# Designing a minibinder for an N-acetyltransferase domain protein

The target is an N-acetyltransferase domain-containing protein from Pseudomonadota: MTSSGFDRAPIVETERLRLRAHTAADFEACIPMWNDPIVTRFIGGRAYTAEEVWQRVQRYAGSWALLGHGFWVIEDKISGKLVGEIGIMDAKRDMDPPFGKDRELGWALLPDAHGKGYASEALQATLEWERCVFNAPCLVCMIDPDNVPSIKLAMKFGFTERVRTTYKTVPTIQFERRRA

The starting design is a 93-residue minibinder: SRELTGEEAVREAEERARSDEGDAEEEENLAFQILKHGVKSPDPEEAARLLRKAADVLRIFIEKRRGAGDEDDVDQLEQMLRAVQRNLAKYEQ

The predicted pose of the binder on its target:
Amino acid sequence: MTSSGFDRAPIVETERLRLRAHTAADFEACIPMWNDPIVTRFIGGRAYTAEEVWQRVQRYAGSWALLGHGFWVIEDKISGKLVGEIGIMDAKRDMDPPFGKDRELGWALLPDAHGKGYASEALQATLEWERCVFNAPCLVCMIDPDNVPSIKLAMKFGFTERVRTTYKTVPTIQFERRRA
Amino acid sequence: SRELTGEEAVREAEERARSDEGDAEEEENLAFQILKHGVKSPDPEEAARLLRKAADVLRIFIEKRRGAGDEDDVDQLEQMLRAVQRNLAKYEQ
């Protein structure tokens, strides 16, 4: 049996962004990201330790190796700085209803990257990559009901509300996007 | 602001891949931009033409990187080639 997919995140470039694999060197830039209260407000609601951030970076690389998909670093092409993370995951979430076989999208951007259309640009590129590589019949995501900017972004790209529920006792909305 | 057309995206990627600074990552991106342009084409003949172009470009890059001993880059380009071939098969049935 040959490899079932990419062993690391492939390069995807946009007008202003480069989506690329996480490397060990990204650990240092990820620390302030996952300690930024704006970033973490709807992702755990707390700062993360250096150990937890390192485990996150390892998990991203592991996802590509195991599944042929995962997260990218979102890099600004001019500054070379990490401005966020975006990807396609299978988190095996213990939630009702389950996502099942549908791959899940997630994203988080640093506050300095907000208001510039970077999330939209990155999400468009991610969805185009997915269409070219997997072309799955359905993609999902979950978003806190109070995270209005992320809800608007998801809906802009064709996600529609599936159901309102909880995940680990926190309210969440499950969204779905059907292949056109 | 306006999104780049598929042709503009391919042209920009070609410029970077051919530049003095072009590397395997720029080569991979060029192939992906051609693949994307082909997948989005409403004309099946144009789609197939673009997908064949993407495959041809990838084979050239794979041989270049194999000759240079860049095995990790070869593996990644080969995965992109498989994605192109799966899409092309849709139009050759």

The site combines the target's N-terminal loop, including Phe6, Arg8, Pro10 and Glu13, with a helix bearing Glu128, Trp129 and Cys132. The binder meets it mainly through helices 2 and 4. All structures and effects on binding here are a model's plausible estimates, not measurements. Each candidate is built from and compared with the current lead, initially the starting design.

## Beside the target's Phe6 and Pro10

The first candidate carries A83V in helix 4, where Ala83 just brushes the target's Cys132 and Val133. It is predicted to bind much more weakly. Val83 reaches the target's Phe6 and binder Arg86 gains a hydrogen bond to the target's Ser4 backbone, but binder Asp73 and Gln76 lose their polar links to the target's Arg8. The added bulk may push the loop out of register with the helix.

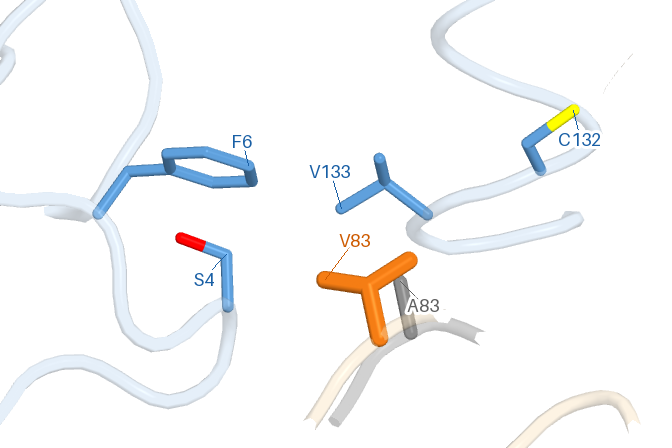
A83V near the target's Phe6, Cys132 and Val133, with the old side chain gray, the new one orange and target residues blue. Each close-up shows one of several predicted models, with close polar atoms joined by dashes; some don't hold up in repeat predictions, and the text doesn't count them.

E28L replaces a helix 2 glutamate that rests against the target's Pro10. The calculation strongly disfavors it. Leu28 finds no lasting contact, the binder shifts, and its Arg16 and Glu26 lose salt bridges to the target's Glu13 and Arg18, respectively. This spot may need a long side chain with a polar tip.

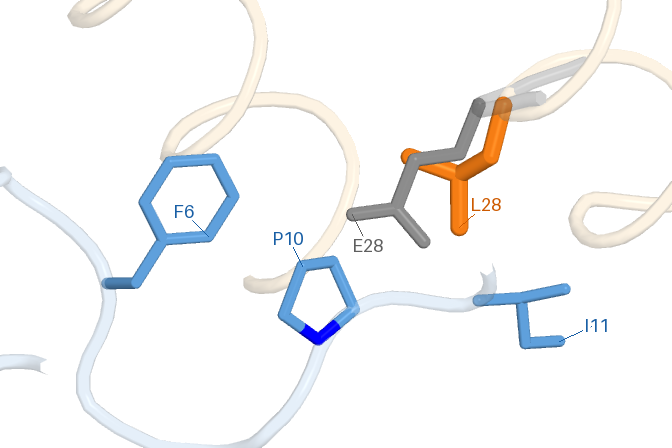
E28L beside the target's Phe6, Pro10 and Ile11.

## Helix 2 along the target's loop and helix

F32L changes the ring that nestles among the target's Val12, Trp129 and Cys132. The modelled interaction gets much weaker, and the binder can no longer be placed reliably. Leucine is also hydrophobic, but probably lacks the reach and flat face needed to fill this space.

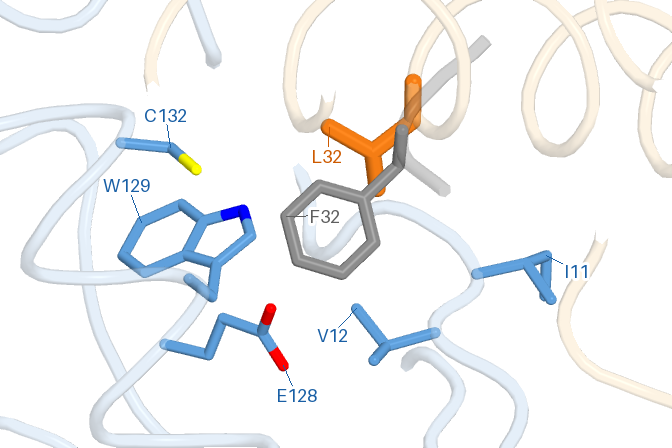
F32L among the target's Val12, Trp129 and Cys132.

The next candidate pairs L35I with R86W. Leu35 lies against the target's Cys132, while Arg86, in helix 4, hydrogen-bonds to the backbone of its Val133. The pair is predicted to be highly deleterious, and the binding arrangement becomes uncertain. Isoleucine branches closer to the backbone and tryptophan lacks arginine's flexible reach, so either could be responsible.

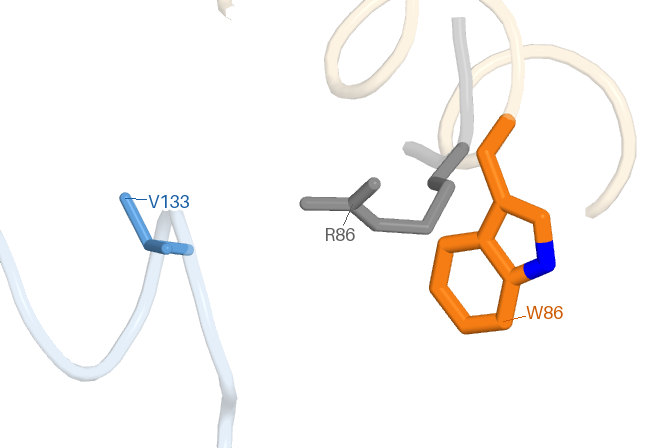
R86W near the target's Val133, with the variant overlaid on the earlier design's pose.

Q33S shortens a glutamine that hydrogen-bonds to the backbone of the target's Glu13. Predicted binding is far weaker, with no dependable placement of the binder. Serine is presumably too short to span the same gap.

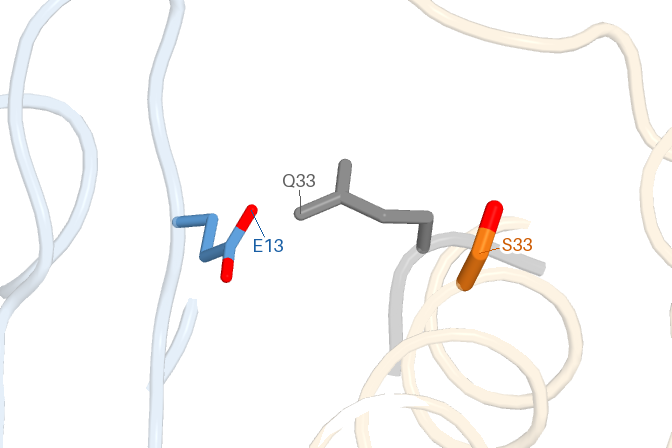
Q33S beside the target's Glu13.

E28D and L35G together alter the binder residues touching the target's Pro10 and Cys132. This candidate is heavily disfavored by the calculation, which settles on no clear arrangement. Aspartate keeps the charge but shortens the reach, while glycine removes a hydrophobic side chain and tends to destabilize helices. Their effects cannot be separated.

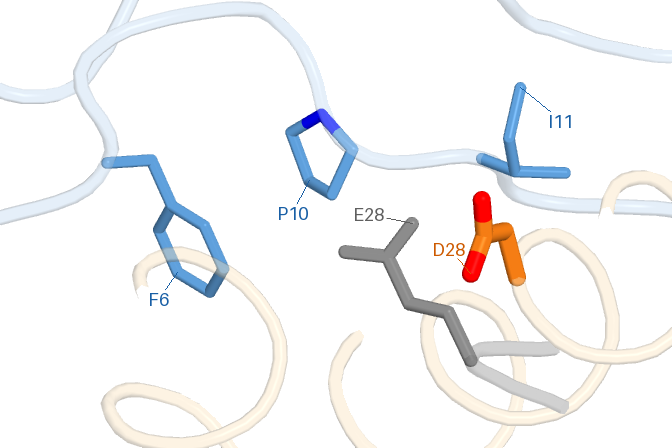
E28D near the target's Pro10 and Ile11, with the variant overlaid on the earlier design's pose.

F32Y comes with D72A. Phe32 occupies the patch formed by the target's Val12, Trp129 and Cys132, and Asp72, in helix 4, only grazes its Arg8. The candidate is predicted to bind more tightly and becomes the current lead, carrying both mutations forward. Tyr32 keeps a ring against Trp129 and Cys132 and adds a hydrogen bond to the Trp129 backbone, while Ala72 still only grazes Arg8. This comparison alone cannot credit either mutation.

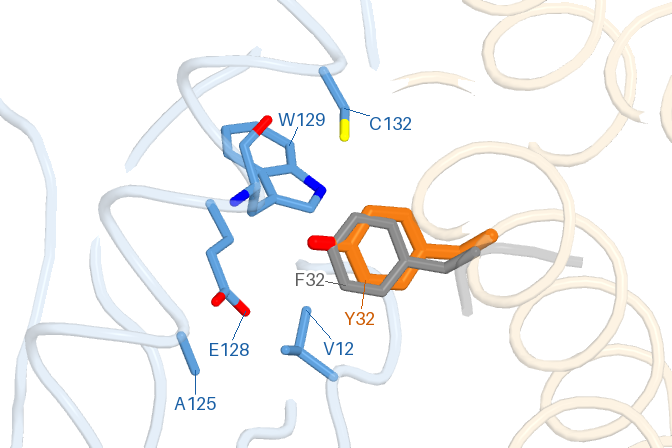
F32Y among the target's Val12, Trp129 and Cys132.

## The binder's N-terminus and contact helices

R2M lies in the binder's N-terminal loop, where Arg2 makes glancing contact with the target's Glu15. It is predicted to be neutral and is not kept. Met2 merely brushes the target's Glu15 and Glu121, so this position probably contributes little with either side chain.

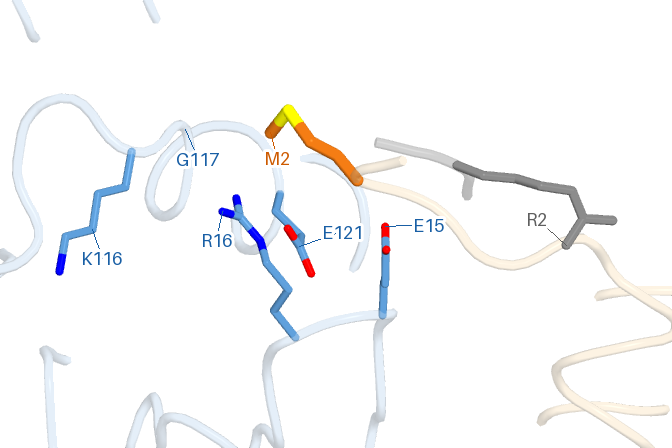
R2M near the target's Glu15 and Glu121, with the old binder overlaid on the new pose.

Another candidate combines E28L with Y32F. In the current lead, Glu28 touches the target's Pro10 and Tyr32 hydrogen-bonds to the backbone of its Trp129. The modelled interaction weakens sharply. Phe32 still meets Trp129 and Cys132, without the hydrogen bond, but Leu28 again has no stable partner and binder Arg16 again loses its salt bridge. The resemblance to E28L alone points toward position 28.

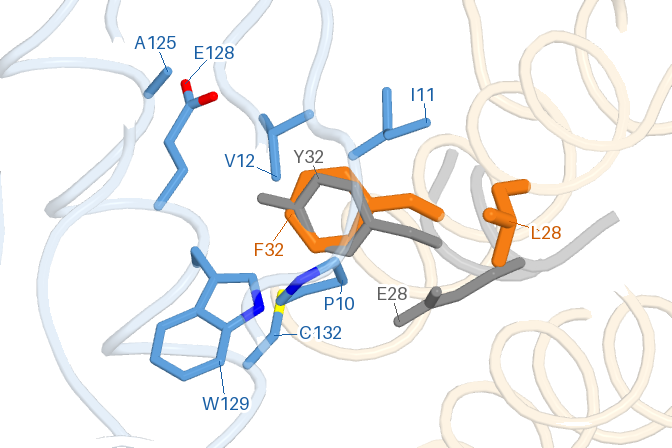
Y32F and E28L near the target's Pro10, Val12, Trp129 and Cys132.

Q79L changes a helix 4 glutamine lying over the target's Gly5 and Phe6. The result is predicted to bind far more weakly. Leu79 keeps Phe6 but not Gly5, and binder Met80 loses its hold on Phe6. New contacts from binder Ser1 to the target's Glu15 and from binder Ala83 to its Val133 evidently do not compensate. A polar, unbranched side chain may fit better along this loop's backbone.

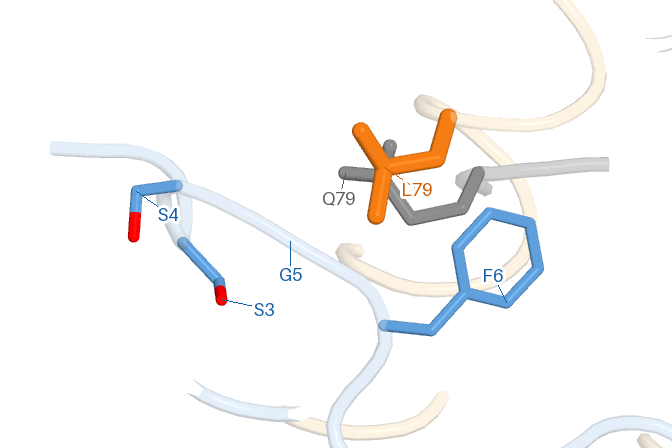
Q79L beside the target's Gly5 and Phe6.

E3K and R16M are tested together. Binder Glu3 skims the target's Glu15, and binder Arg16, in helix 1, forms a salt bridge with its Glu13. Predicted binding is essentially unchanged, and neither mutation is kept. Neither new residue holds a contact, and binder Lys36 also loses its salt bridge to the target's Glu128. These bridges may be worth little, although offsetting effects could hide their value.

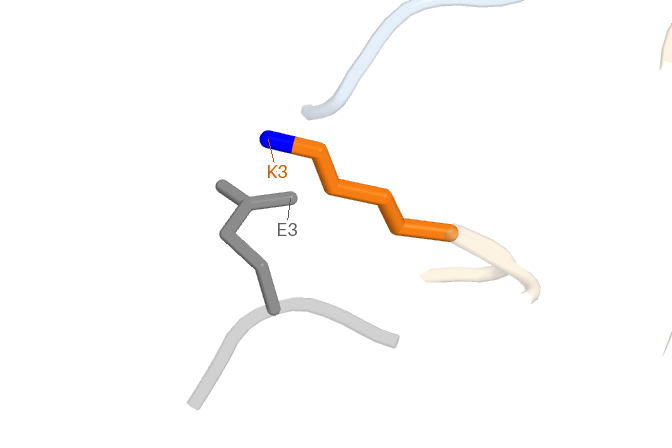
E3K with the old binder overlaid on the new pose and no target residue close enough to draw.

Y32F by itself removes the hydroxyl that bonds to the target's Trp129 backbone. The calculation shows no clear preference, so Tyr32 stays. Phe32 contacts the target's Val12, Trp129 and Cys132, while binder Asn29 and Gln33 regain hydrogen bonds to its Glu13 backbone. The ring thus seems to matter more than the hydroxyl. This also implicates E28L in the loss seen with E28L and Y32F, and suggests that D72A contributed to the earlier gain, though its faint contact does not explain how.

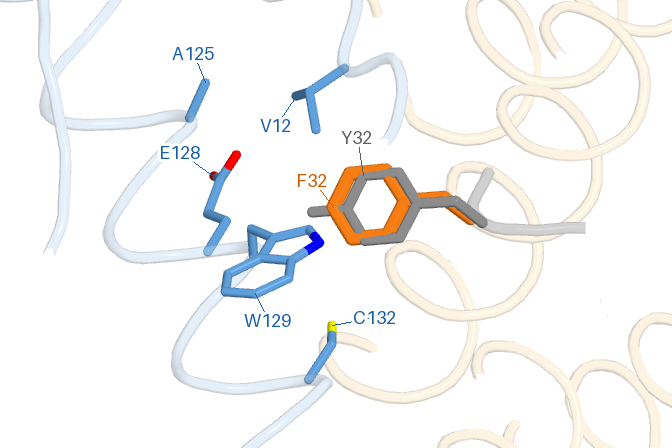
Y32F among the target's Val12, Trp129 and Cys132.

## Around the target's Glu13 and Arg8

E26V replaces a helix 2 glutamate that sits close to the like charge of the target's Glu13. It is predicted to be beneficial and joins the current lead. Val26 has no persistent target contact, but binder Asn29 now leans against Glu13 and Gln33 hydrogen-bonds to its backbone. Removing the repulsion probably lets these neighbors settle in.

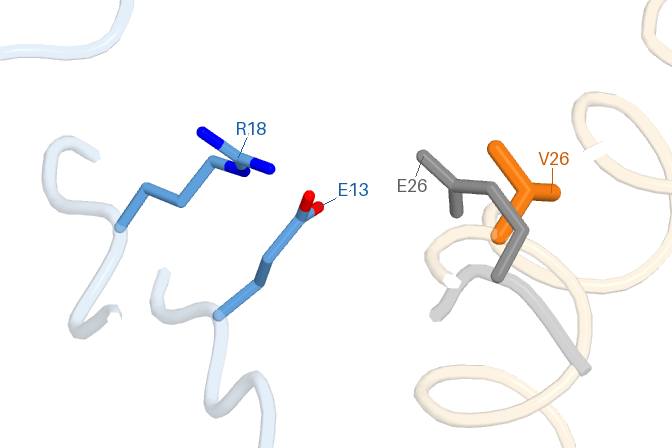
E26V near the target's Glu13 and Arg18.

Q76L and R82T both fall in helix 4. Gln76 lies against the target's Arg8 and hydrogen-bonds to the backbone of its Asp7 and Arg8, whereas Arg82 only skims its Thr2 and Ser3. The modelled interaction gets much weaker. Leu76 touches the target's Phe6 instead, and Thr82 makes no steady contact. Binder Gln79 picks up hydrogen bonds to the target's Asp7, but helix 2 loses contacts with its Pro10, Val12 and Glu13. Losing the Gln76 amide is a plausible cause, though R82T may share the blame.

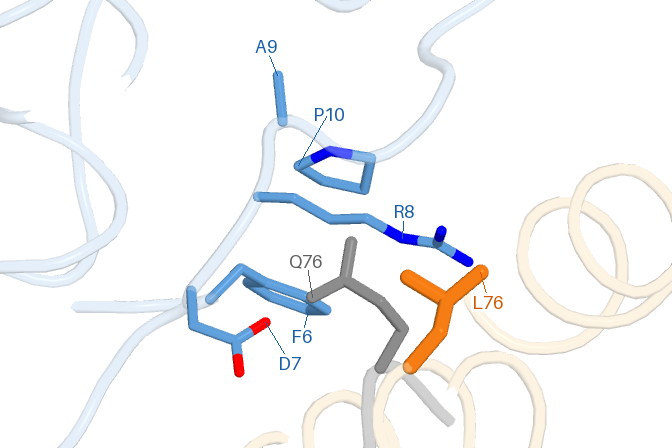
Q76L beside the target's Phe6, Asp7 and Arg8.

L4W enlarges a residue in the binder's N-terminal loop that rests on the target's Glu15. The calculation favors it, and it is kept. Trp4 spreads across the target's Glu13, Thr14 and Glu15, and binder Lys40 gains close contact with the target's Glu128. The broad indole ring probably covers more of this loop than leucine can.

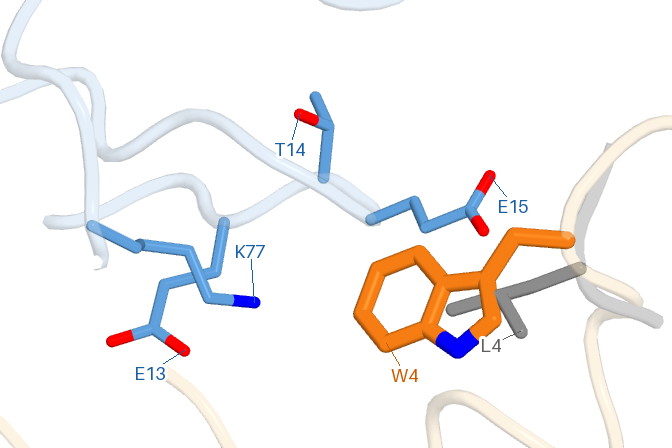
L4W against the target's Glu13, Thr14 and Glu15.

## The complete interface

The best design carries L4W, E26V, F32Y and D72A. It is predicted to bind much more tightly than the starting design, with a confidently modelled interface.

Its sequence is: SREWTGEEAVREAEERARSDEGDAEVEENLAYQILKHGVKSPDPEEAARLLRKAADVLRIFIEKRRGAGDEADVDQLEQMLRAVQRNLAKYEQ

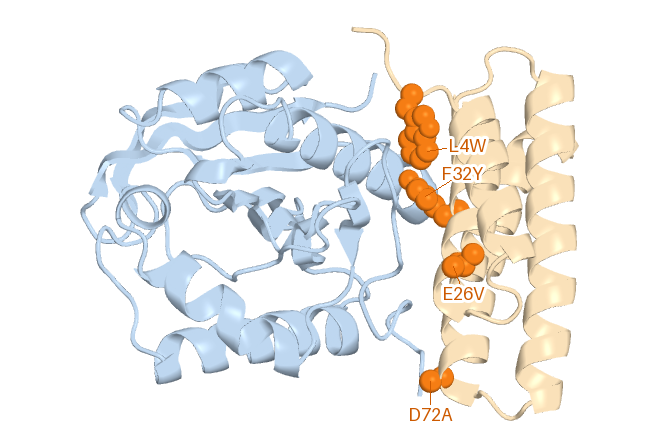
The final complex, with the target pale blue, the binder pale orange and side chains that differ from the start as orange spheres.

The predictions favor an aromatic ring at binder position 32, either Phe or Tyr, against the target's Val12, Trp129 and Cys132. Binder Leu35 and Val39 extend this hydrophobic contact around Cys132, although neither is tested alone. A large ring at binder position 4 suits the target's stretch from Glu13 to Glu15.

Along the target's N-terminal loop, the predictions favor long polar side chains on the binder: Glu28 by Pro10 and Ile11, Gln33 at the Glu13 backbone, Gln79 over Gly5 and Phe6, and probably Gln76 at Asp7 and Arg8. They also favor an uncharged residue at position 26, a small one at 83 and, less certainly, alanine at 72. Binder positions 2, 3 and 16 appear more tolerant.

What the calculations disfavor is leucine in place of those polar side chains or the central ring, a short side chain at 33, extra bulk at 83, and a negative charge at 26 beside the target's Glu13.